User: How can a nanobody grip a mostly helical surface where small nonpolar side chains lie among lysines and glutamates? The target is the bacterial large ribosomal subunit protein uL18.

Target: MSKKNGNELRKRRHQRLRQKVKGTAERPRLHVARTLRHIHVQVIDDVNGKTLVAASTLQSEIAGQIEGGKGSVEAAKIVGANIAAKAKAAGIEAVVFDRNGVQYHGAVKEFAEAAREAGLQF

Starting nanobody: EVQLVESGGGLVQPGGSLTLSCAASGFTFSAYFMAWYRQAPGKKRELVAGVFKSGIKVYMDSVKGRFTISRDNAKNSVYLQMNSLRAEDTAVYYCAAFSSSSGTRMYWGQGTLVTVSS

This is the structural model for those sequences.
């Protein structure tokens, strides 16, 4: 039963962190999810429960710009520029970054740097 | 002192072509994300195309296959080849430069007008 107690403490902590990373219409939440092969990002208004803009390496407009099928640095940069451009077109200049977990490395880091480089503030 | 100077705008018929040029000075050009933005009357400024310092290119869906961005680091210049132009492409086009290395710095040119009209 001691293993369940540790898991419950992690769940409570995770819920508190999610509450702290909450987006509004004026400063939405930039959510990033990564698999081995793909990067999915969304800009979310948590108050109204709406995804305002999204980008993914599965979208044909983005996949067609990537020469490899990997969640590579190149793919992260393309997704980063695309979401930054979509956000700015929707009137969104600043977001609250949500890494969807604890680890910040590899493709998530490259995505965040590319999105900032392309003009999204966070 | 940073300068971005656009040229090549003008009046063109639908289906026509234009090449925009942006000459840059006052910064280490090869270290920047270079981009073309546009702003149509009554609309927000939007990214058209960009090229990272690595050479990786990105395009808005509406211009993919018609527009080509390129950079020449030896000439400190970025170009936008616009083919198969449409009335919806009418806008003021801006050259922009971003650096991620030392914070959020963004430089803009003054813009060049592209009008696509029959």
């Amino acid at each position: 039963m001691s293993k369940k107690n540790g898991n419950e403490l992690r769940k409570r902590r995770h819920q508190r962190l999610r509450q702290k990373v909450k987006g509004t219409a004026e400063r939405p939440r930039l959510h990033v999810a990564r698999t081995l092969r793909h990067i999915h990002v969304q800009v979310i208004d948590d108050v109204n429960g709406k995804t305002l803009v999204a980008a993914s390496t599965l979208q044909s407009e983005i996949a067609g710009q990537i020469e490899g099928g990997k969640g590579s640095v190149e793919a992260a940069k393309i997704v980063g520029a695309n979401i930054a451009a979509k956000a700015k077109a929707a009137g969104i200049e600043a977001v609250v970054f949500d890494r969807n977990g604890v680890q910040y490395h590899g493709a998530v880091k490259e995505f965040a740097e590319a999105a900032r480089e392309a003009g999204l503030q966070f | 002192e940073v300068q971005l100077v656009e040229s090549g705008g003008g009046l063109v018929q639908p289906g026509g072509s234009l090449t925009l040029s942006c000459a840059a000075s006052g910064f280490t050009f090869s270290a920047y994300f270079m981009a073309w933005y546009r702003q149509a009357p009554g609309k927000k400024r939007e990214l058209v195309a960009g090229v990272f310092k690595s050479g990786i290119k990105v395009y808005m869906d509406s211009v993919k296959g018609r527009f080509t961005i390129s950079r020449d680091n030896a000439k400190n210049s970025v170009y936008l080849q616009m083919n198969s132009l449409r009335a919806e492409d009418t806008a003021v086009y801006y050259c922009a430069a971003f650096s991620s290395s030392s914070g959020t710095r963004m430089y803009w040119g003054q813009g060049t007008l592209v009008t696509v009209s029959s």

Expert: It has to cover the nonpolar patch while accommodating the charges around it. All structures and binding effects discussed here come from computation, not measurement. Residues are numbered sequentially along each chain, without an antibody numbering scheme.

At the start, the binder's CDR2 residues F52, I56 and V58 together cover target E74, K77, I78, A81 and A114. Binder F33 and F98 lie against the target stretch from E117 to G119. In the framework, Y37 hydrogen-bonds to the backbone of target A118, and L47 rests on target A85. Each new design is compared with the template, meaning the best design so far.

User: What does S99T do in the binder's CDR3?

Expert: S99T is predicted to impair binding. The serine has no steady contact with the target, and with threonine the complex cannot be modelled reliably, so the contacts offer no explanation.

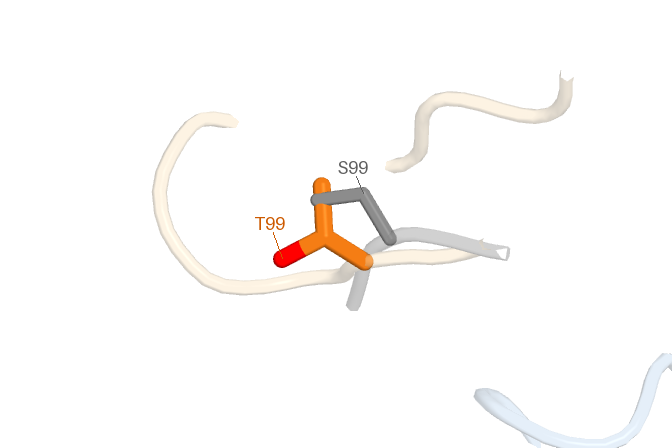
S99T is shown with the old side chain gray and the new one orange; target residues, blue in these close-ups, are too distant to appear here. Each close-up shows one of several predicted models, with close polar atoms joined by dashes; the text goes by what most predictions agree on, which may be fewer bonds.

User: What about S100A next door?

Expert: S100A is inferior by the score. The serine only grazes target E117, and the alanine design has no dependable placement. Losing a hydroxyl near a charged surface might matter, but that is a guess.

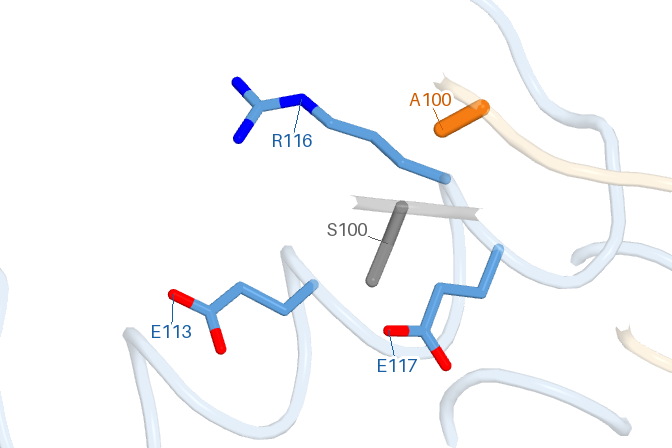
S100A is shown with target E113, R116 and E117.

User: And K57T, in CDR2?

Expert: With K57T, the nanobody is expected to be a weaker binder. The lysine makes only marginal contact with target Q65 and I78. The mutation shortens the side chain and removes a charge, but the resulting pose is too uncertain to reveal a cause.

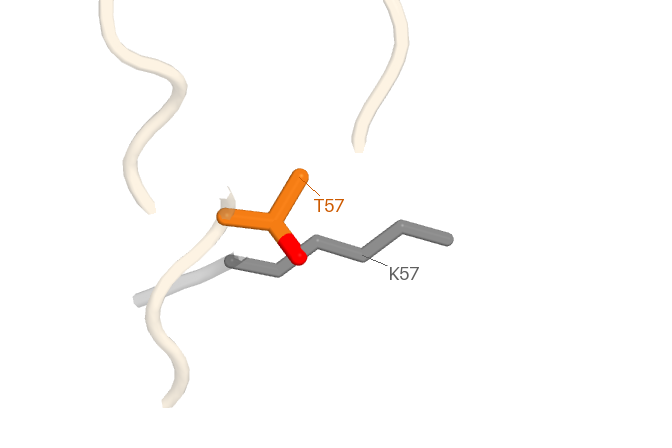
K57T is shown with no target residue near enough to draw.

User: How does F33M fare in CDR1?

Expert: F33M is predicted to be harmful. The phenylalanine lies against target E117 and A118, whereas the methionine design finds no convincing fit. A flat, rigid ring may cover this helix end better than a flexible chain.

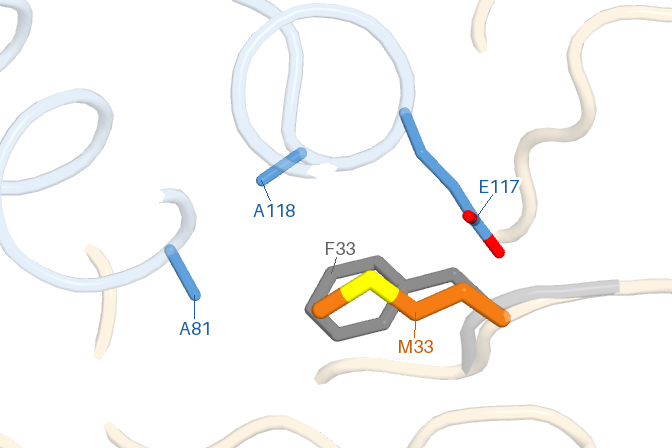
F33M, laid onto the earlier design's pose, is shown with target A81, E117 and A118.

User: What happens with V58M in CDR2?

Expert: This design is predicted to bind more weakly. The valine sits on target I78 and A81. With methionine the binding arrangement is uncertain, so how the longer chain meets that patch is unresolved.

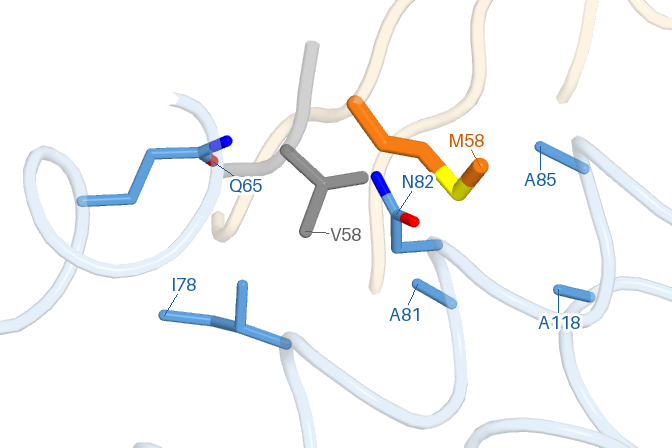
V58M is shown with target residues including I78, A81 and N82.

User: And the neighbouring mutation, Y59V?

Expert: Y59V is inferior by the score, leaving the starting design as the template. The tyrosine just brushes target Q65 and N82, and the valine design cannot be placed with confidence. Such light contacts do little to explain the result.

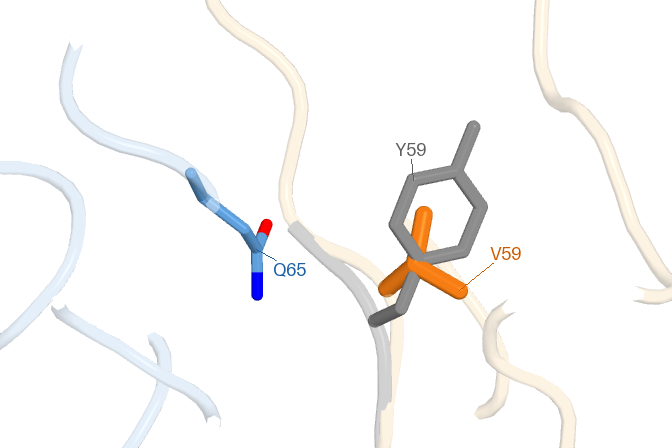
Y59V is shown with target Q65.

User: What does S54D do in CDR2?

Expert: S54D is predicted to improve binding, and this design becomes the template. The serine hardly reaches target K77, while aspartate forms a salt bridge with it. Binder F52 already lies against that lysine, so pairing its charge plausibly adds an electrostatic anchor beside existing packing.

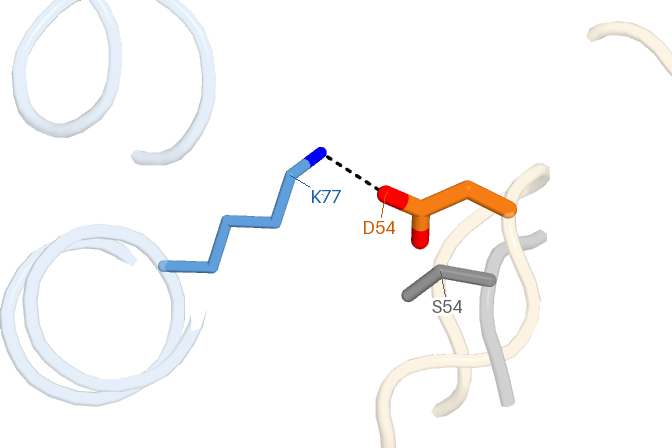
S54D is shown with target K77.

User: What does S99T do on this template?

Expert: Here S99T is superior by the score and is carried forward. The serine skims target E117 and the threonine has no lasting target contact, so the contacts do not explain the gain. Only D54 distinguishes this design from the earlier S99T design, which suggests that the effect depends on the rest of the binder.

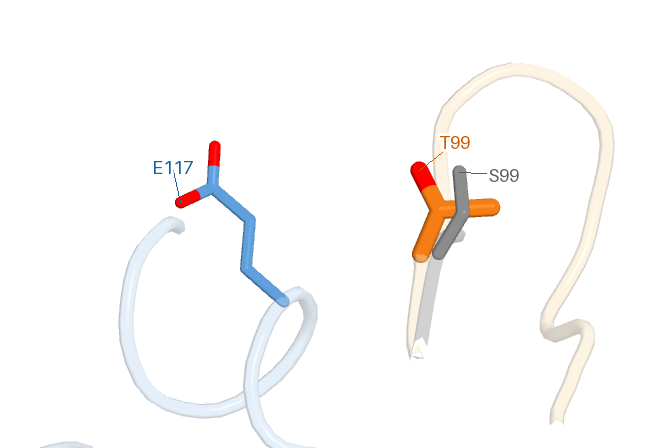
S99T is shown with target E117.

User: How about F52M in CDR2?

Expert: F52M is predicted to impair binding severely. Methionine touches the same target residues as the ring: K77, A81, A114 and E117. Nearby, however, binder K53 trades its salt bridge with target E117 for a backbone hydrogen bond and packing. Binder I56 also loses target E74, and binder V58 loses target A81. The ring may therefore help position the surrounding loop.

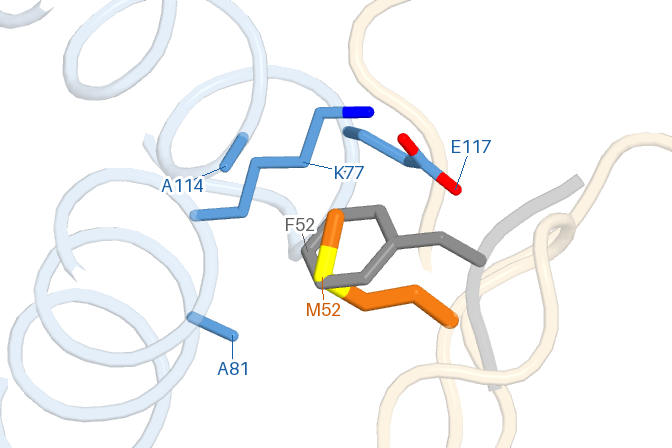
F52M is shown with target K77, A81, A114 and E117.

User: And V58M, with D54 and T99 in the binder?

Expert: This design is expected to be a stronger binder and becomes the template. Methionine covers target I78 and A81, as valine does, while binder Y59 gains contact with target Q65 and binder M60 with target A85. Given its opposite result in the starting design, the longer chain may pay off only once the binder is otherwise well seated.

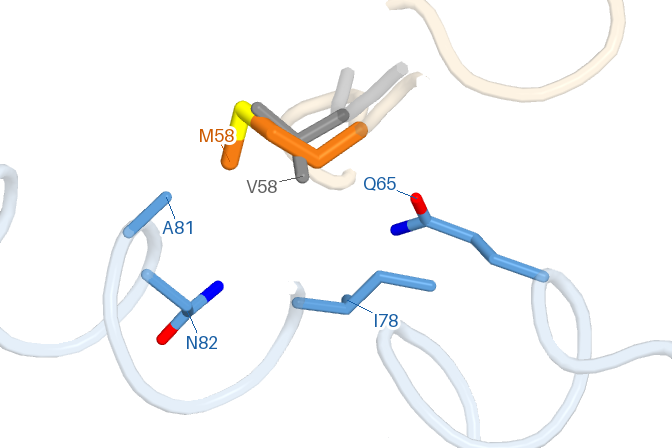
V58M is shown with target Q65, I78, A81 and N82.

User: What comes of I56T in CDR2?

Expert: The I56T design is predicted to bind much more weakly. In the template, isoleucine rests against target E74, whereas threonine meets target K77 and I78 instead. A smaller, more polar side chain probably covers this stretch of helix less well.

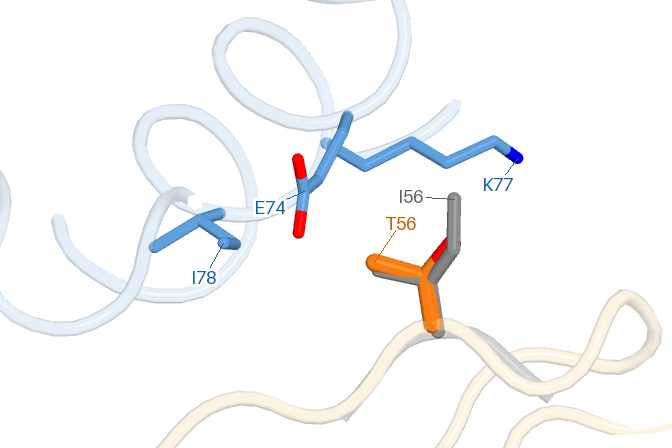
I56T is shown with target E74, K77 and I78.

User: What about D54Q?

Expert: D54Q is far inferior by the score. A neutral amide cannot reproduce the aspartate's salt bridge to target K77, and no reliable pose emerges. This supports the idea that negative charge matters here.

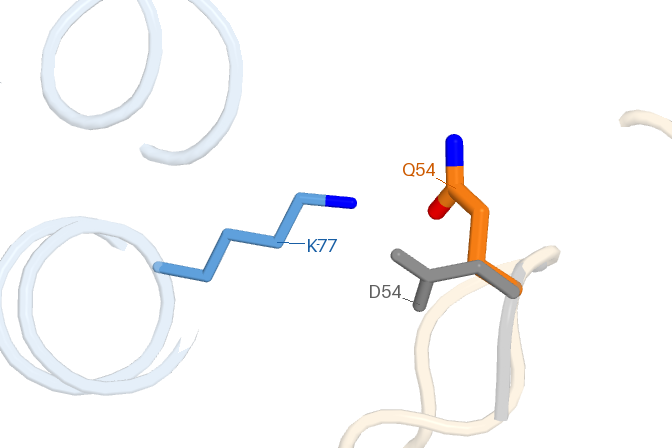
D54Q, laid onto the earlier design's pose, is shown with target K77.

User: And I56Q?

Expert: I56Q is predicted to be very harmful. The isoleucine leans on target E74, but the glutamine design has no trustworthy placement. Since both a short and a long polar replacement fare badly, this position appears to prefer a hydrophobic side chain.

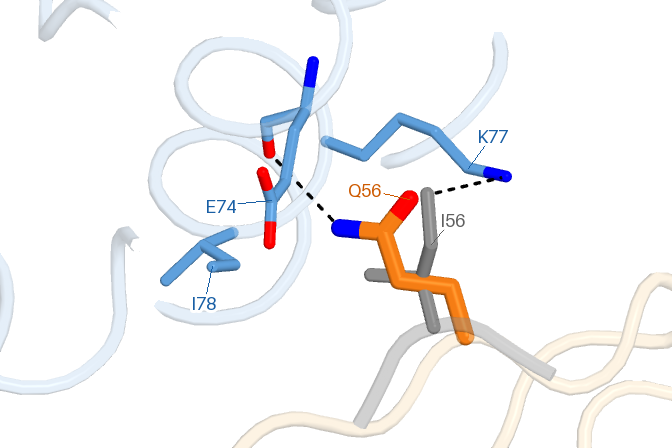
I56Q is shown with target E74, K77 and I78.

User: What does F98N do in CDR3?

Expert: With F98N, the design is predicted to bind more tightly, and it becomes the template. The phenylalanine lies against target A118, whereas asparagine hydrogen-bonds to the backbone of target R116. Binder T104 also gains contact with target Q121. Backbone carbonyls at the end of a helix often lack partners within it, which may be why a small amide suits this spot.

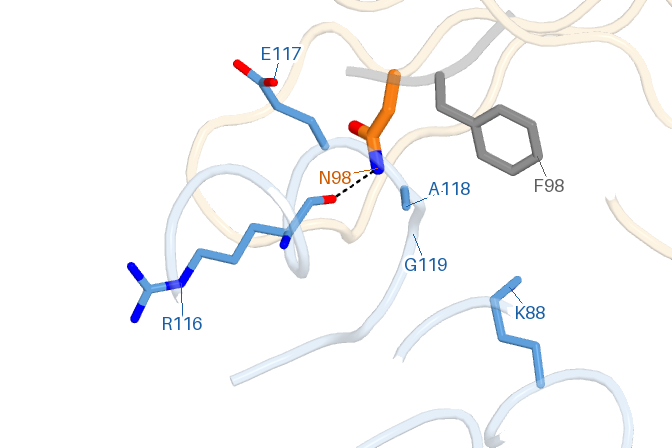
F98N is shown with target K88, R116, E117, A118 and G119.

User: How does F52Y compare?

Expert: F52Y is predicted to impair binding, so phenylalanine stays. Tyrosine keeps the packing against target K77, A81 and A114, hydrogen-bonds to their backbones and also touches target E117. Binder N98 gains a hydrogen bond to the backbone of that glutamate. Meanwhile, binder I56 shifts from target I78 to K77, and binder M60 loses target N82. Those losses, or the cost of burying a hydroxyl, may outweigh the added bonds.

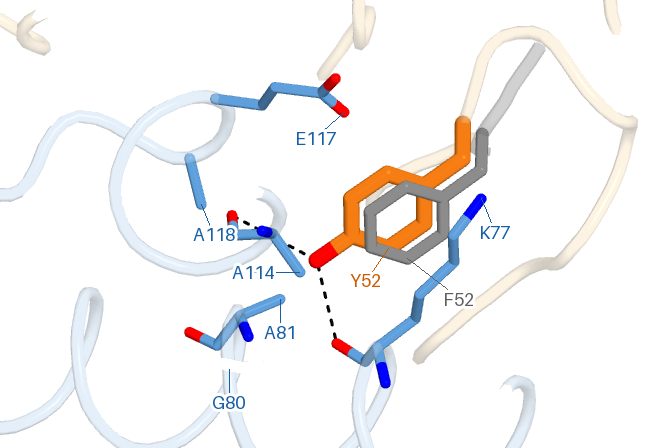
F52Y is shown with target residues including K77, A81, A114 and E117.

User: And D54E?

Expert: D54E is predicted to be harmless, with about the same result as the template, which keeps D54. Glutamate preserves the salt bridge to target K77, and binder I56 gains contact with that lysine. Set beside serine and glutamine, this suggests that charge matters more than length here.

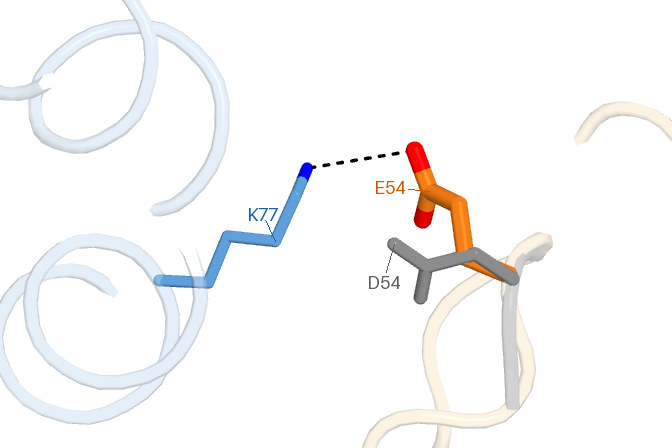
D54E is shown with target K77.

User: Which design is best overall?

Expert: It is the one carrying S54D, V58M, F98N and S99T. It is expected to be a much stronger binder than the start, and its interface is modelled with confidence.

Final nanobody: EVQLVESGGGLVQPGGSLTLSCAASGFTFSAYFMAWYRQAPGKKRELVAGVFKDGIKMYMDSVKGRFTISRDNAKNSVYLQMNSLRAEDTAVYYCAANTSSSGTRMYWGQGTLVTVSS

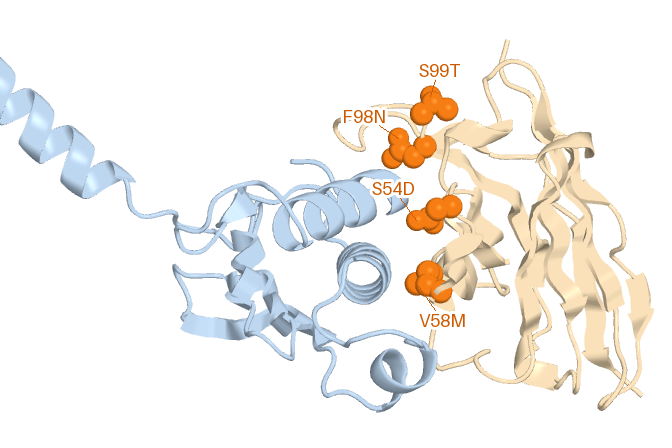
The whole final complex is shown with the target pale blue, the binder pale orange and the side chains that differ from the start as orange spheres.

User: So what does this target want from a binder?

Expert: The predictions favor a hydrophobic CDR2 face with a negative charge beside it. Binder F52, I56 and M58 cover the patch around target I78, A81 and A114, while aspartate or glutamate at binder position 54 pairs with target K77. At the helix end spanning target R116 to A118, they favor keeping the ring of binder F33 and placing a small hydrogen-bonding amide at binder position 98.

Binder Y37, L47, M60, D61, K64 and T104 extend the modelled interface, though no mutation tests them. Binder Y59 meets target Q65, and tyrosine is preferred to valine there in the starting design. Binder M58 and T99 are favored only in designs that already carry D54, so a mutation's value can change with the template.

In the binder, the predictions argue against methionine at 33 or 52, tyrosine at 52, a neutral side chain at 54 and polar replacements at 56. K57T and S100A are also disfavored in the starting design, for unclear reasons. Extra hydrogen bonds alone do not ensure tighter predicted binding: polar groups appear to help at the target's lysine and helix end, while its nonpolar patch is best met with nonpolar side chains.